Side-chain substitutions in a minibinder against a Roadblock/LAMTOR2 domain

The target is a Roadblock/LAMTOR2 domain-containing protein from Deinococci, and the sequence used here may be just one domain of it. The site is the edge of a beta sheet, together with the helices and loops on either side.

Target sequence: MTNLEDILGRLATRLVGCRVAAVAAMDGLLVERYPAEGEGPEVQRAPGAAELEHVAADLTSSLSLLAGEISRQLGSRIDEVIALGESGGYLARRVGDDLFCFVMVNANADLGSVRREVEGVCRELAAVFA

Starting binder, a 70-residue minibinder: MTIEEKIEQRLKGFQQIVDANPELFDEELQEGLQQILATEEYEMVILVITEDRVFIFDENGELLLQSKKN

Predicted complex (target, then binder):
Amino acid sequence: MTNLEDILGRLATRLVGCRVAAVAAMDGLLVERYPAEGEGPEVQRAPGAAELEHVAADLTSSLSLLAGEISRQLGSRIDEVIALGESGGYLARRVGDDLFCFVMVNANADLGSVRREVEGVCRELAAVFA
Amino acid sequence: MTIEEKIEQRLKGFQQIVDANPELFDEELQEGLQQILATEEYEMVILVITEDRVFIFDENGELLLQSKKN
């Protein structure tokens, strides 16, 4: 596998409670995921393709949400989205102009650690896709 | 999981984010977010974070709160 799968595998393995780490294009198209559908223990089992695609679409919308309005008001772009759900959540961070990296985690995850680790991985990914 | 446990998990997640980003969450924002997270009204709360601002949306994309411009 390329550096991308290795990078995502290290991210997913380092994060307690991580169900999946992935990279998607800003149009919502999945580029790579780790681990594969259904792998892992039940409490953090990797999501199926349909669930992952739904999350990627939501993240694309959120990263693009009000981009014209919010970006004009802020003078900067939306780079990160964190969703806090009932049984866990997801976190996404933009990589360059065209991609984002995201993770889905269960309730055991430390979201501060997740944010820090994803930020570091996004720097690695930016170098890979530069 | 009980309703109380679900709320506790969301508040735990919020506190973890605040602890890692204290400059983004002033007292008013933290209080507002805690009230939002302590209710059953929202299935998911979405934080959109820029360099110096935080915007909080519900699962339908409606803006619930935002940080003050500094």

All structures and binding changes here are computed predictions, and none comes from a lab measurement.

In the starting model, the binder's first strand pairs with the target's edge strand, making backbone hydrogen bonds from binder Val45, Leu47 and Ile49 to target Leu84, Ile82 and Glu80, respectively. On one side, the binder's first helix lies against target Ile82, Leu111 and nearby loops. On the other, its second strand meets the target helix carrying Ile70 and Leu74. Each mutant is made from, and compared with, the best design so far, which I'll call the incumbent.

The first mutant, K69R, is likely on par with the incumbent in predicted binding. Lys69, in the binder's tail, only grazes target Leu74, and arginine finds no lasting partner. Binder Ile49 also loses its packing on target Ile82, at no evident cost. Trading one long cation for another probably matters little this far out, and the starting design stays.

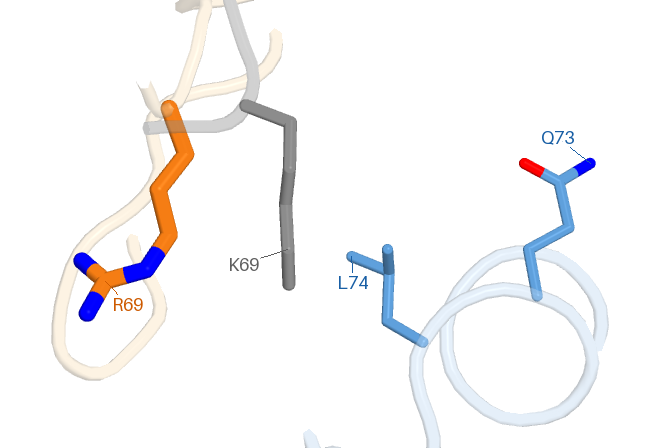
K69R near target Gln73 and Leu74, with the old side chain in gray, the new one in orange and target residues in blue. Only one of the repeated predictions is pictured each time, with dashes for its possible hydrogen bonds; some don't hold up in repeat predictions, and the text doesn't count them.

L47M in the binder is expected to leave affinity for the target intact. Leu47, in the first strand, hydrogen-bonds through its backbone to target Ile82 and packs against Leu84. Methionine keeps the bond but gives up the packing. Elsewhere, binder Phe14 picks up target Leu84 while binder Ile49 lets go of target Ile82, so gains and losses may cancel. Leucine stays.

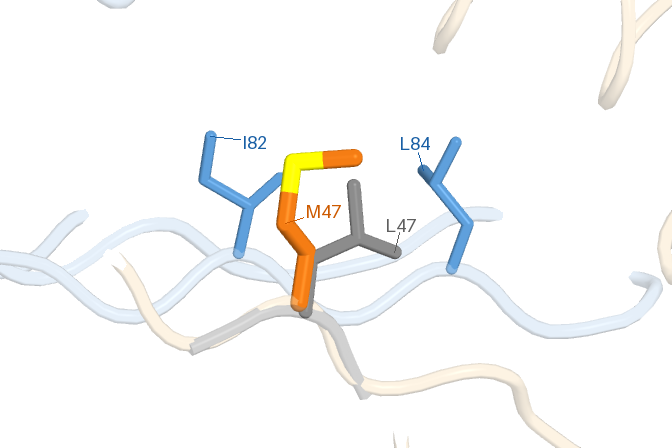
L47M with target Ile82 and Leu84.

The modeled complex suggests that N21S, versus the incumbent, tightens binding. Asn21, in the loop after the binder's first helix, both hydrogen-bonds to target Arg115 and rests against it. Serine keeps only the hydrogen bond. The contacts alone don't explain the gain, though a small hydroxyl may serve the arginine with less crowding than an amide. N21S becomes the incumbent.

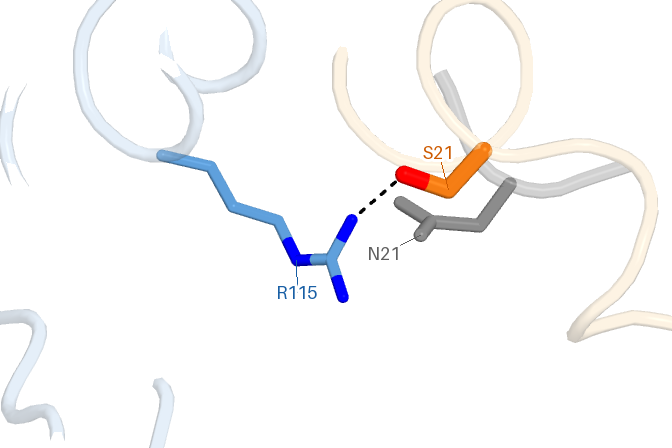
N21S with target Arg115.

With E51K, predicted binding comes out about level with the incumbent. Glu51, in the loop after the binder's first strand, just brushes target Asp79. Lysine could in principle turn repulsion into attraction, but it only skims Asp79 and Ser76 and forms no salt bridge. The substitution is dropped.

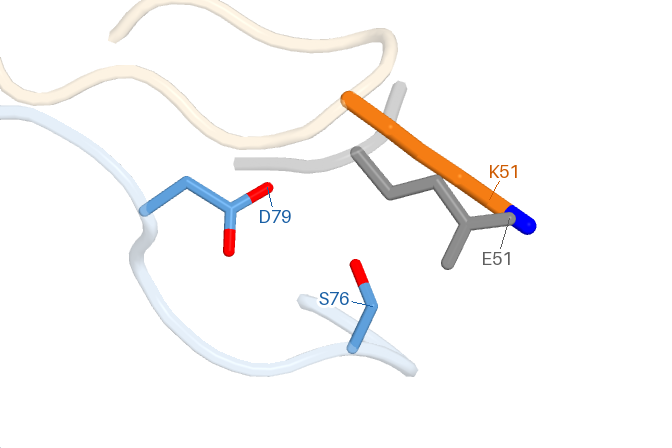
E51K with target Ser76 and Asp79.

E51H, at the same position, is also expected to leave affinity where it is. In place of glutamate's faint touch, His51 makes a hydrogen bond to target Asp79. That bond uses the binder's backbone, so it says little about the imidazole, and it brings no evident benefit. Glu51 remains.

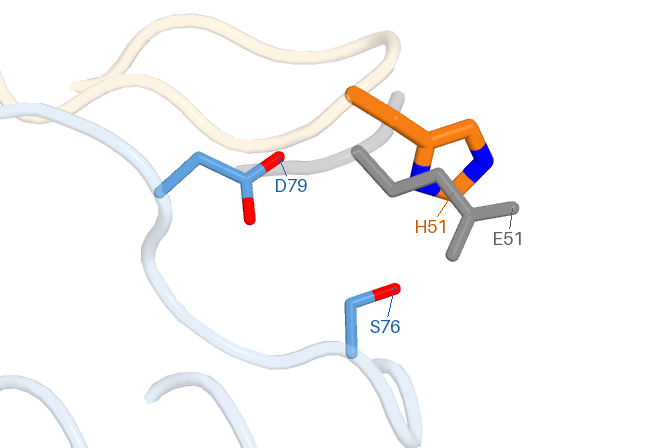
E51H with target Ser76 and Asp79.

Modeling suggests that I49L does not change binding relative to the incumbent. At this point Ile49, in the binder's first strand, makes backbone hydrogen bonds to target Asp79 and Glu80 and packs against Glu80 and Ile82. Leucine, an isomer of the same size, reproduces all of this. Extra packing appears elsewhere, including binder Ile17 on target Arg115 and binder Thr50 on target Ile78, but the incumbent holds.

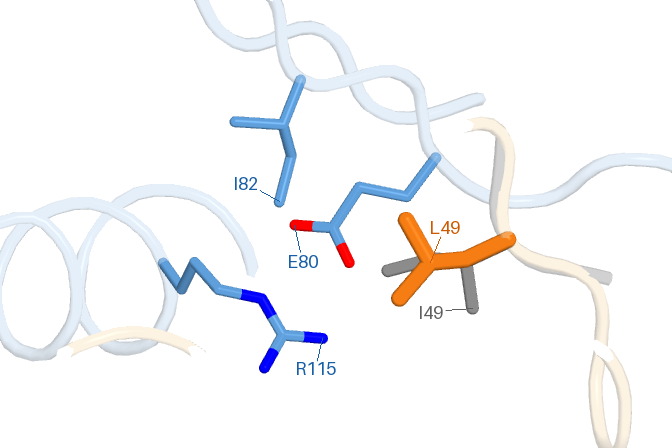
I49L with target Glu80, Ile82 and Arg115.

Mutant I17G is predicted to bind far more loosely than the incumbent. Ile17 projects from the binder's first helix onto target Ile82 and Leu111, a hydrophobic patch between sheet and helix. Glycine leaves only glancing contact with Leu111 and Gly112. Along the same binder helix, Gln16 loses its hydrogen bond to the backbone of target Leu111, and Lys6 its packing on target Glu86. The likely cause is a hole in the interface, perhaps compounded by glycine's poor helix propensity. Ile17 is kept.

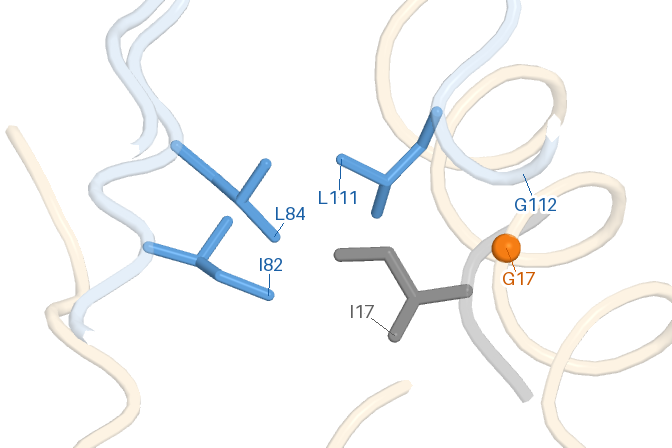
I17G with target Ile82, Leu84, Leu111 and Gly112.

I49F in the binder is expected to raise affinity for the target. Phenylalanine preserves isoleucine's backbone bonds to target Asp79 and Glu80 and its packing on Glu80 and Ile82, and it also reaches target Arg115. Since leucine made no difference here, the benefit plausibly comes from the larger, flat ring, a shape that sits well against arginine. The incumbent is now N21S+I49F.

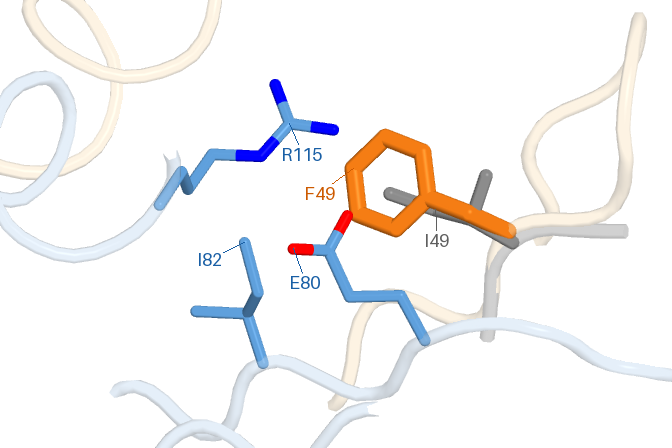
I49F with target Glu80, Ile82 and Arg115.

The modeled complex suggests that Q9M neither tightens nor loosens binding. In the incumbent, Gln9 on the binder's first helix has only a light touch on target Ala107. Methionine packs against it properly, but an alanine in a loop offers little surface to bury, which may be why nothing comes of it. Gln9 stays.

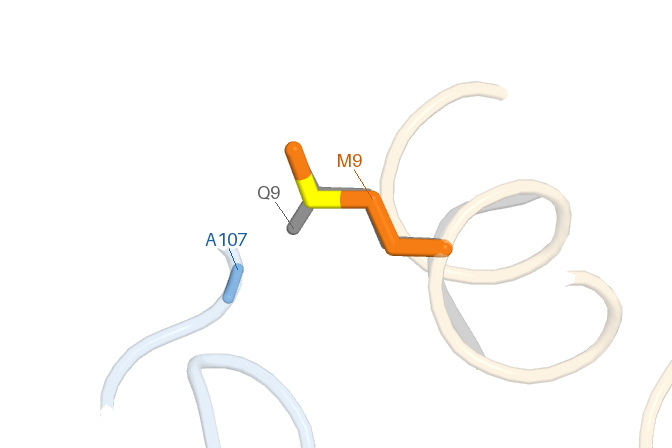
Q9M with target Ala107.

For E51D, the prediction is binding on par with the incumbent. Binder Glu51 grazes target Asp79, and the shorter aspartate grazes Ser76, Arg77 and Asp79 without settling on any. With lysine, histidine and aspartate all matching glutamate, this side chain seems to contribute little, and it is left alone.

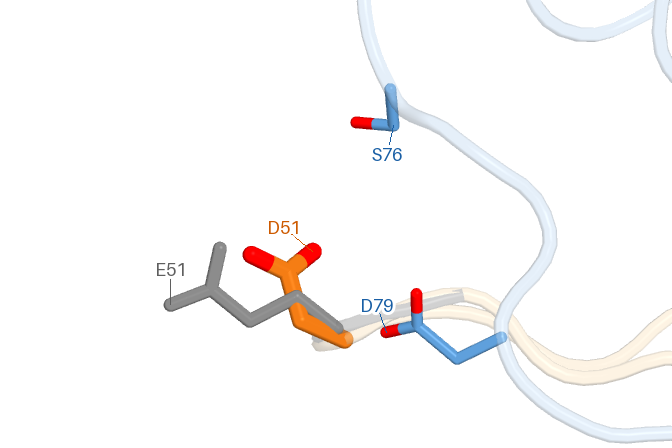
E51D with target Ser76 and Asp79.

T50Y in the binder is expected to lower affinity sharply. Thr50, just past the end of the first strand, rests on target Ser76 in the incumbent. Tyrosine spreads over target Ile70, Leu74, Ser76 and Arg77 and hydrogen-bonds to Ser76, while binder Val48 gains contact with target Leu66. That sounds like an improvement, so the contacts don't account for the result. My guess is that the ring is too bulky for this corner and strains the fit beside the paired strands. Thr50 is retained.

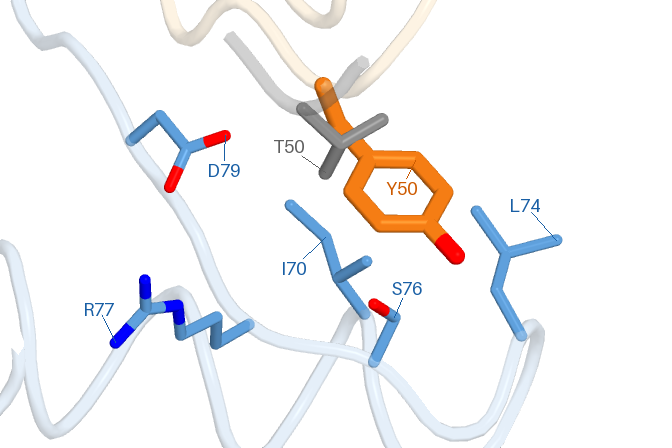
T50Y with target Ile70, Leu74, Ser76, Arg77 and Asp79.

According to the modeled complex, F57M leaves binding unchanged. Phe57, in the binder's second strand, lay against target Leu66 and Ile70 in the starting design, but it has no persistent target contact in the incumbent. Methionine has none either, so there is apparently little to lose or gain. Phenylalanine stays.

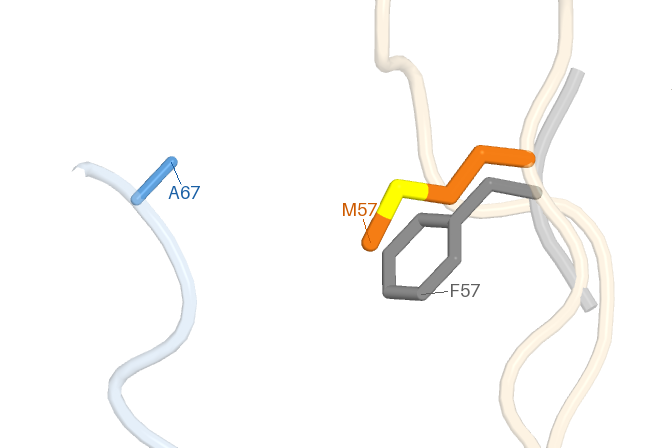
F57M with target Ala67.

Mutant E43L is likely a match for the incumbent in predicted affinity. Glu43, in the loop leading into the binder's first strand, skims target Leu84, Gly85 and Glu86, and leucine does the same. Elsewhere, binder Gln16 and Phe57 gain packing on target Leu111 and Ile70, respectively, while binder Lys6 loses its packing on target Glu86. Removing an acid near Glu86 might seem useful, but the side chain is probably too distant to matter. It is not carried forward.

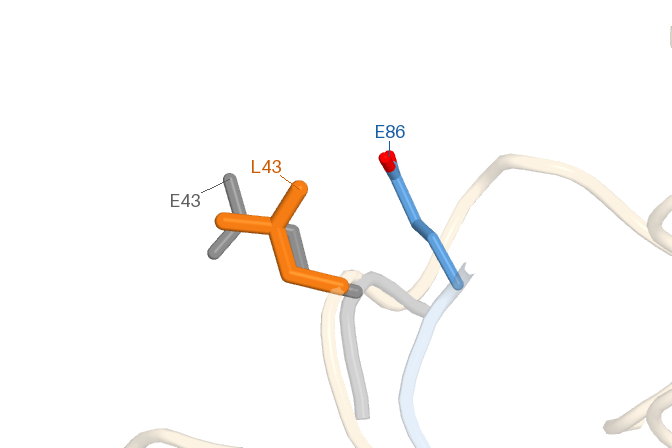
E43L with target Glu86.

K6F in the binder is expected to increase affinity. Lys6, early in the first helix, packs on target Glu86 and forms a salt bridge with it. Phenylalanine gives up the bridge and lies across target Leu84, Gly85, Glu86 and Ala107. Binder Phe14 now packs on target Leu84 and Leu111, and binder Met1 on target Asn108, although binder Arg10 leaves target Gly85 and binder Gln16 loses its bond to the target Leu111 backbone. Exposed salt bridges are often worth little because water competes for both charges, so covering nonpolar surface is plausibly the better trade. The incumbent becomes K6F+N21S+I49F.

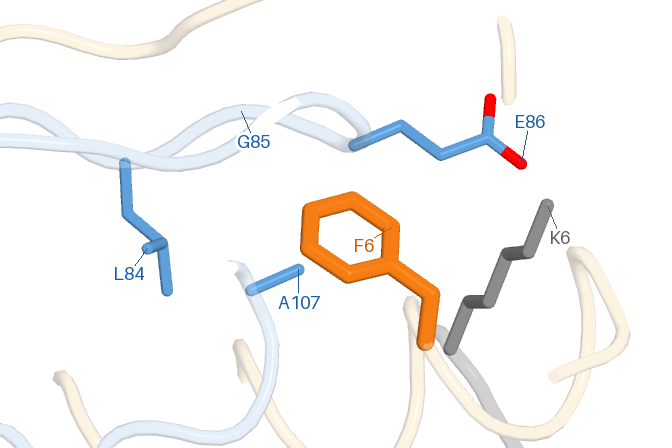
K6F with target Leu84, Gly85, Glu86 and Ala107, with the old binder laid onto the new pose.

The modeled complex suggests that Q9L makes no difference to binding against this incumbent. Binder Gln9 brushes target Ala107 and Asn108, whereas leucine packs on Asn108. Binder Arg10 and Phe14 also gain contact with target Leu84 and Ile82, respectively. As with methionine, a greasier side chain here seems to find too little nonpolar surface to pay off, and Gln9 stays.

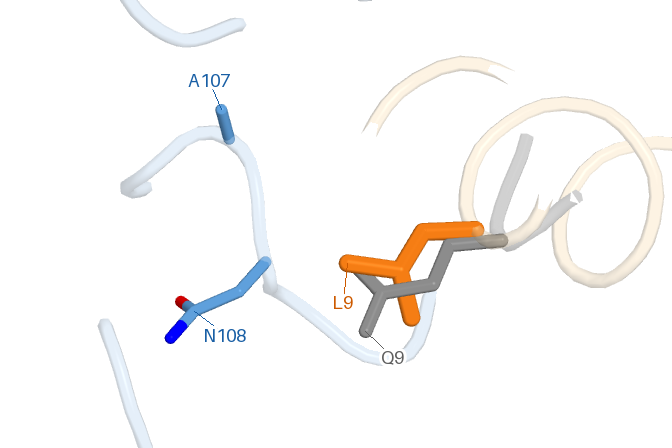
Q9L with target Ala107 and Asn108.

With L47I, the binder is predicted to be looser than the incumbent. Both residues make the same backbone bond to target Ile82, and the differences lie elsewhere. Binder Phe6 loses target Leu84 and Ala107, and binder Met1 loses target Asn108. New contacts from binder Gln16 to target Asp110 and Leu111, and from binder Met44 to target Tyr90, evidently don't compensate. Methionine was tolerated in an earlier background, so isoleucine's branch next to the backbone may be the trouble, perhaps by nudging the binder's first helix. Leu47 is kept.

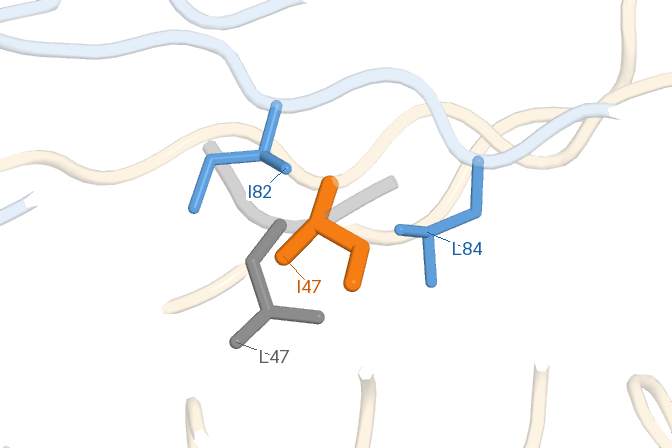
L47I with target Ile82 and Leu84.

G61K in the binder is expected to leave affinity much as it is. Gly61, in a loop beyond the second strand, has no stable contact with the target, while lysine reaches target Asp58 and forms a salt bridge. An ion pair on the rim probably gains about as much as it costs in lost solvation and flexibility. The incumbent stands.

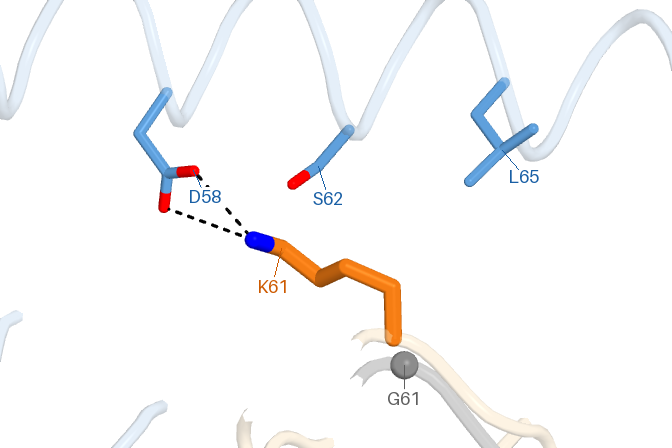
G61K with target Asp58, Ser62 and Leu65.

The best design overall is therefore K6F+N21S+I49F. It is predicted to bind far better than the starting design, and its interface is modeled with confidence.

Final sequence: MTIEEFIEQRLKGFQQIVDASPELFDEELQEGLQQILATEEYEMVILVFTEDRVFIFDENGELLLQSKKN

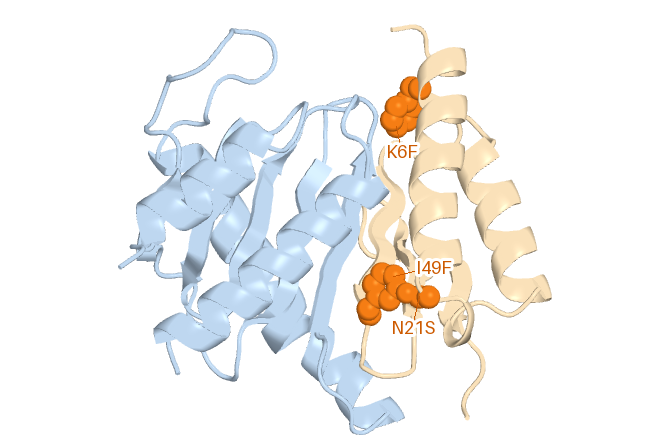
The whole final complex, with the target in pale blue, the binder in pale orange and the side chains that differ from the start as orange spheres.

So what does this target want? The predictions favor a binder strand that extends the target's sheet, with binder positions 45, 47 and 49 making backbone bonds along target Asp79 to Leu84. They also favor hydrophobic cover over target Ile82, Leu84 and Leu111. That means a substantial aliphatic residue such as isoleucine at binder position 17, phenylalanine at 6 and 49, and support from Phe14. The ring at 49 keeps its packing on target Glu80 and Ile82 in the final model, though it no longer reaches Arg115. For that arginine, a small hydrogen-bonding serine at binder position 21 is preferred. Across the sheet, binder Val48, Thr50 and Phe55 between them cover target Ile70, Leu74 and Ile78, although of these only position 50 was varied.

The predictions argue against glycine at binder position 17, a bulky ring like tyrosine at 50, and isoleucine at 47, where leucine or methionine serves. The substitutions tried at 9, 43, 51, 57, 61 and 69 leave predicted binding about the same, so an added salt bridge or extra touch on the rim is not enough by itself to favor a design.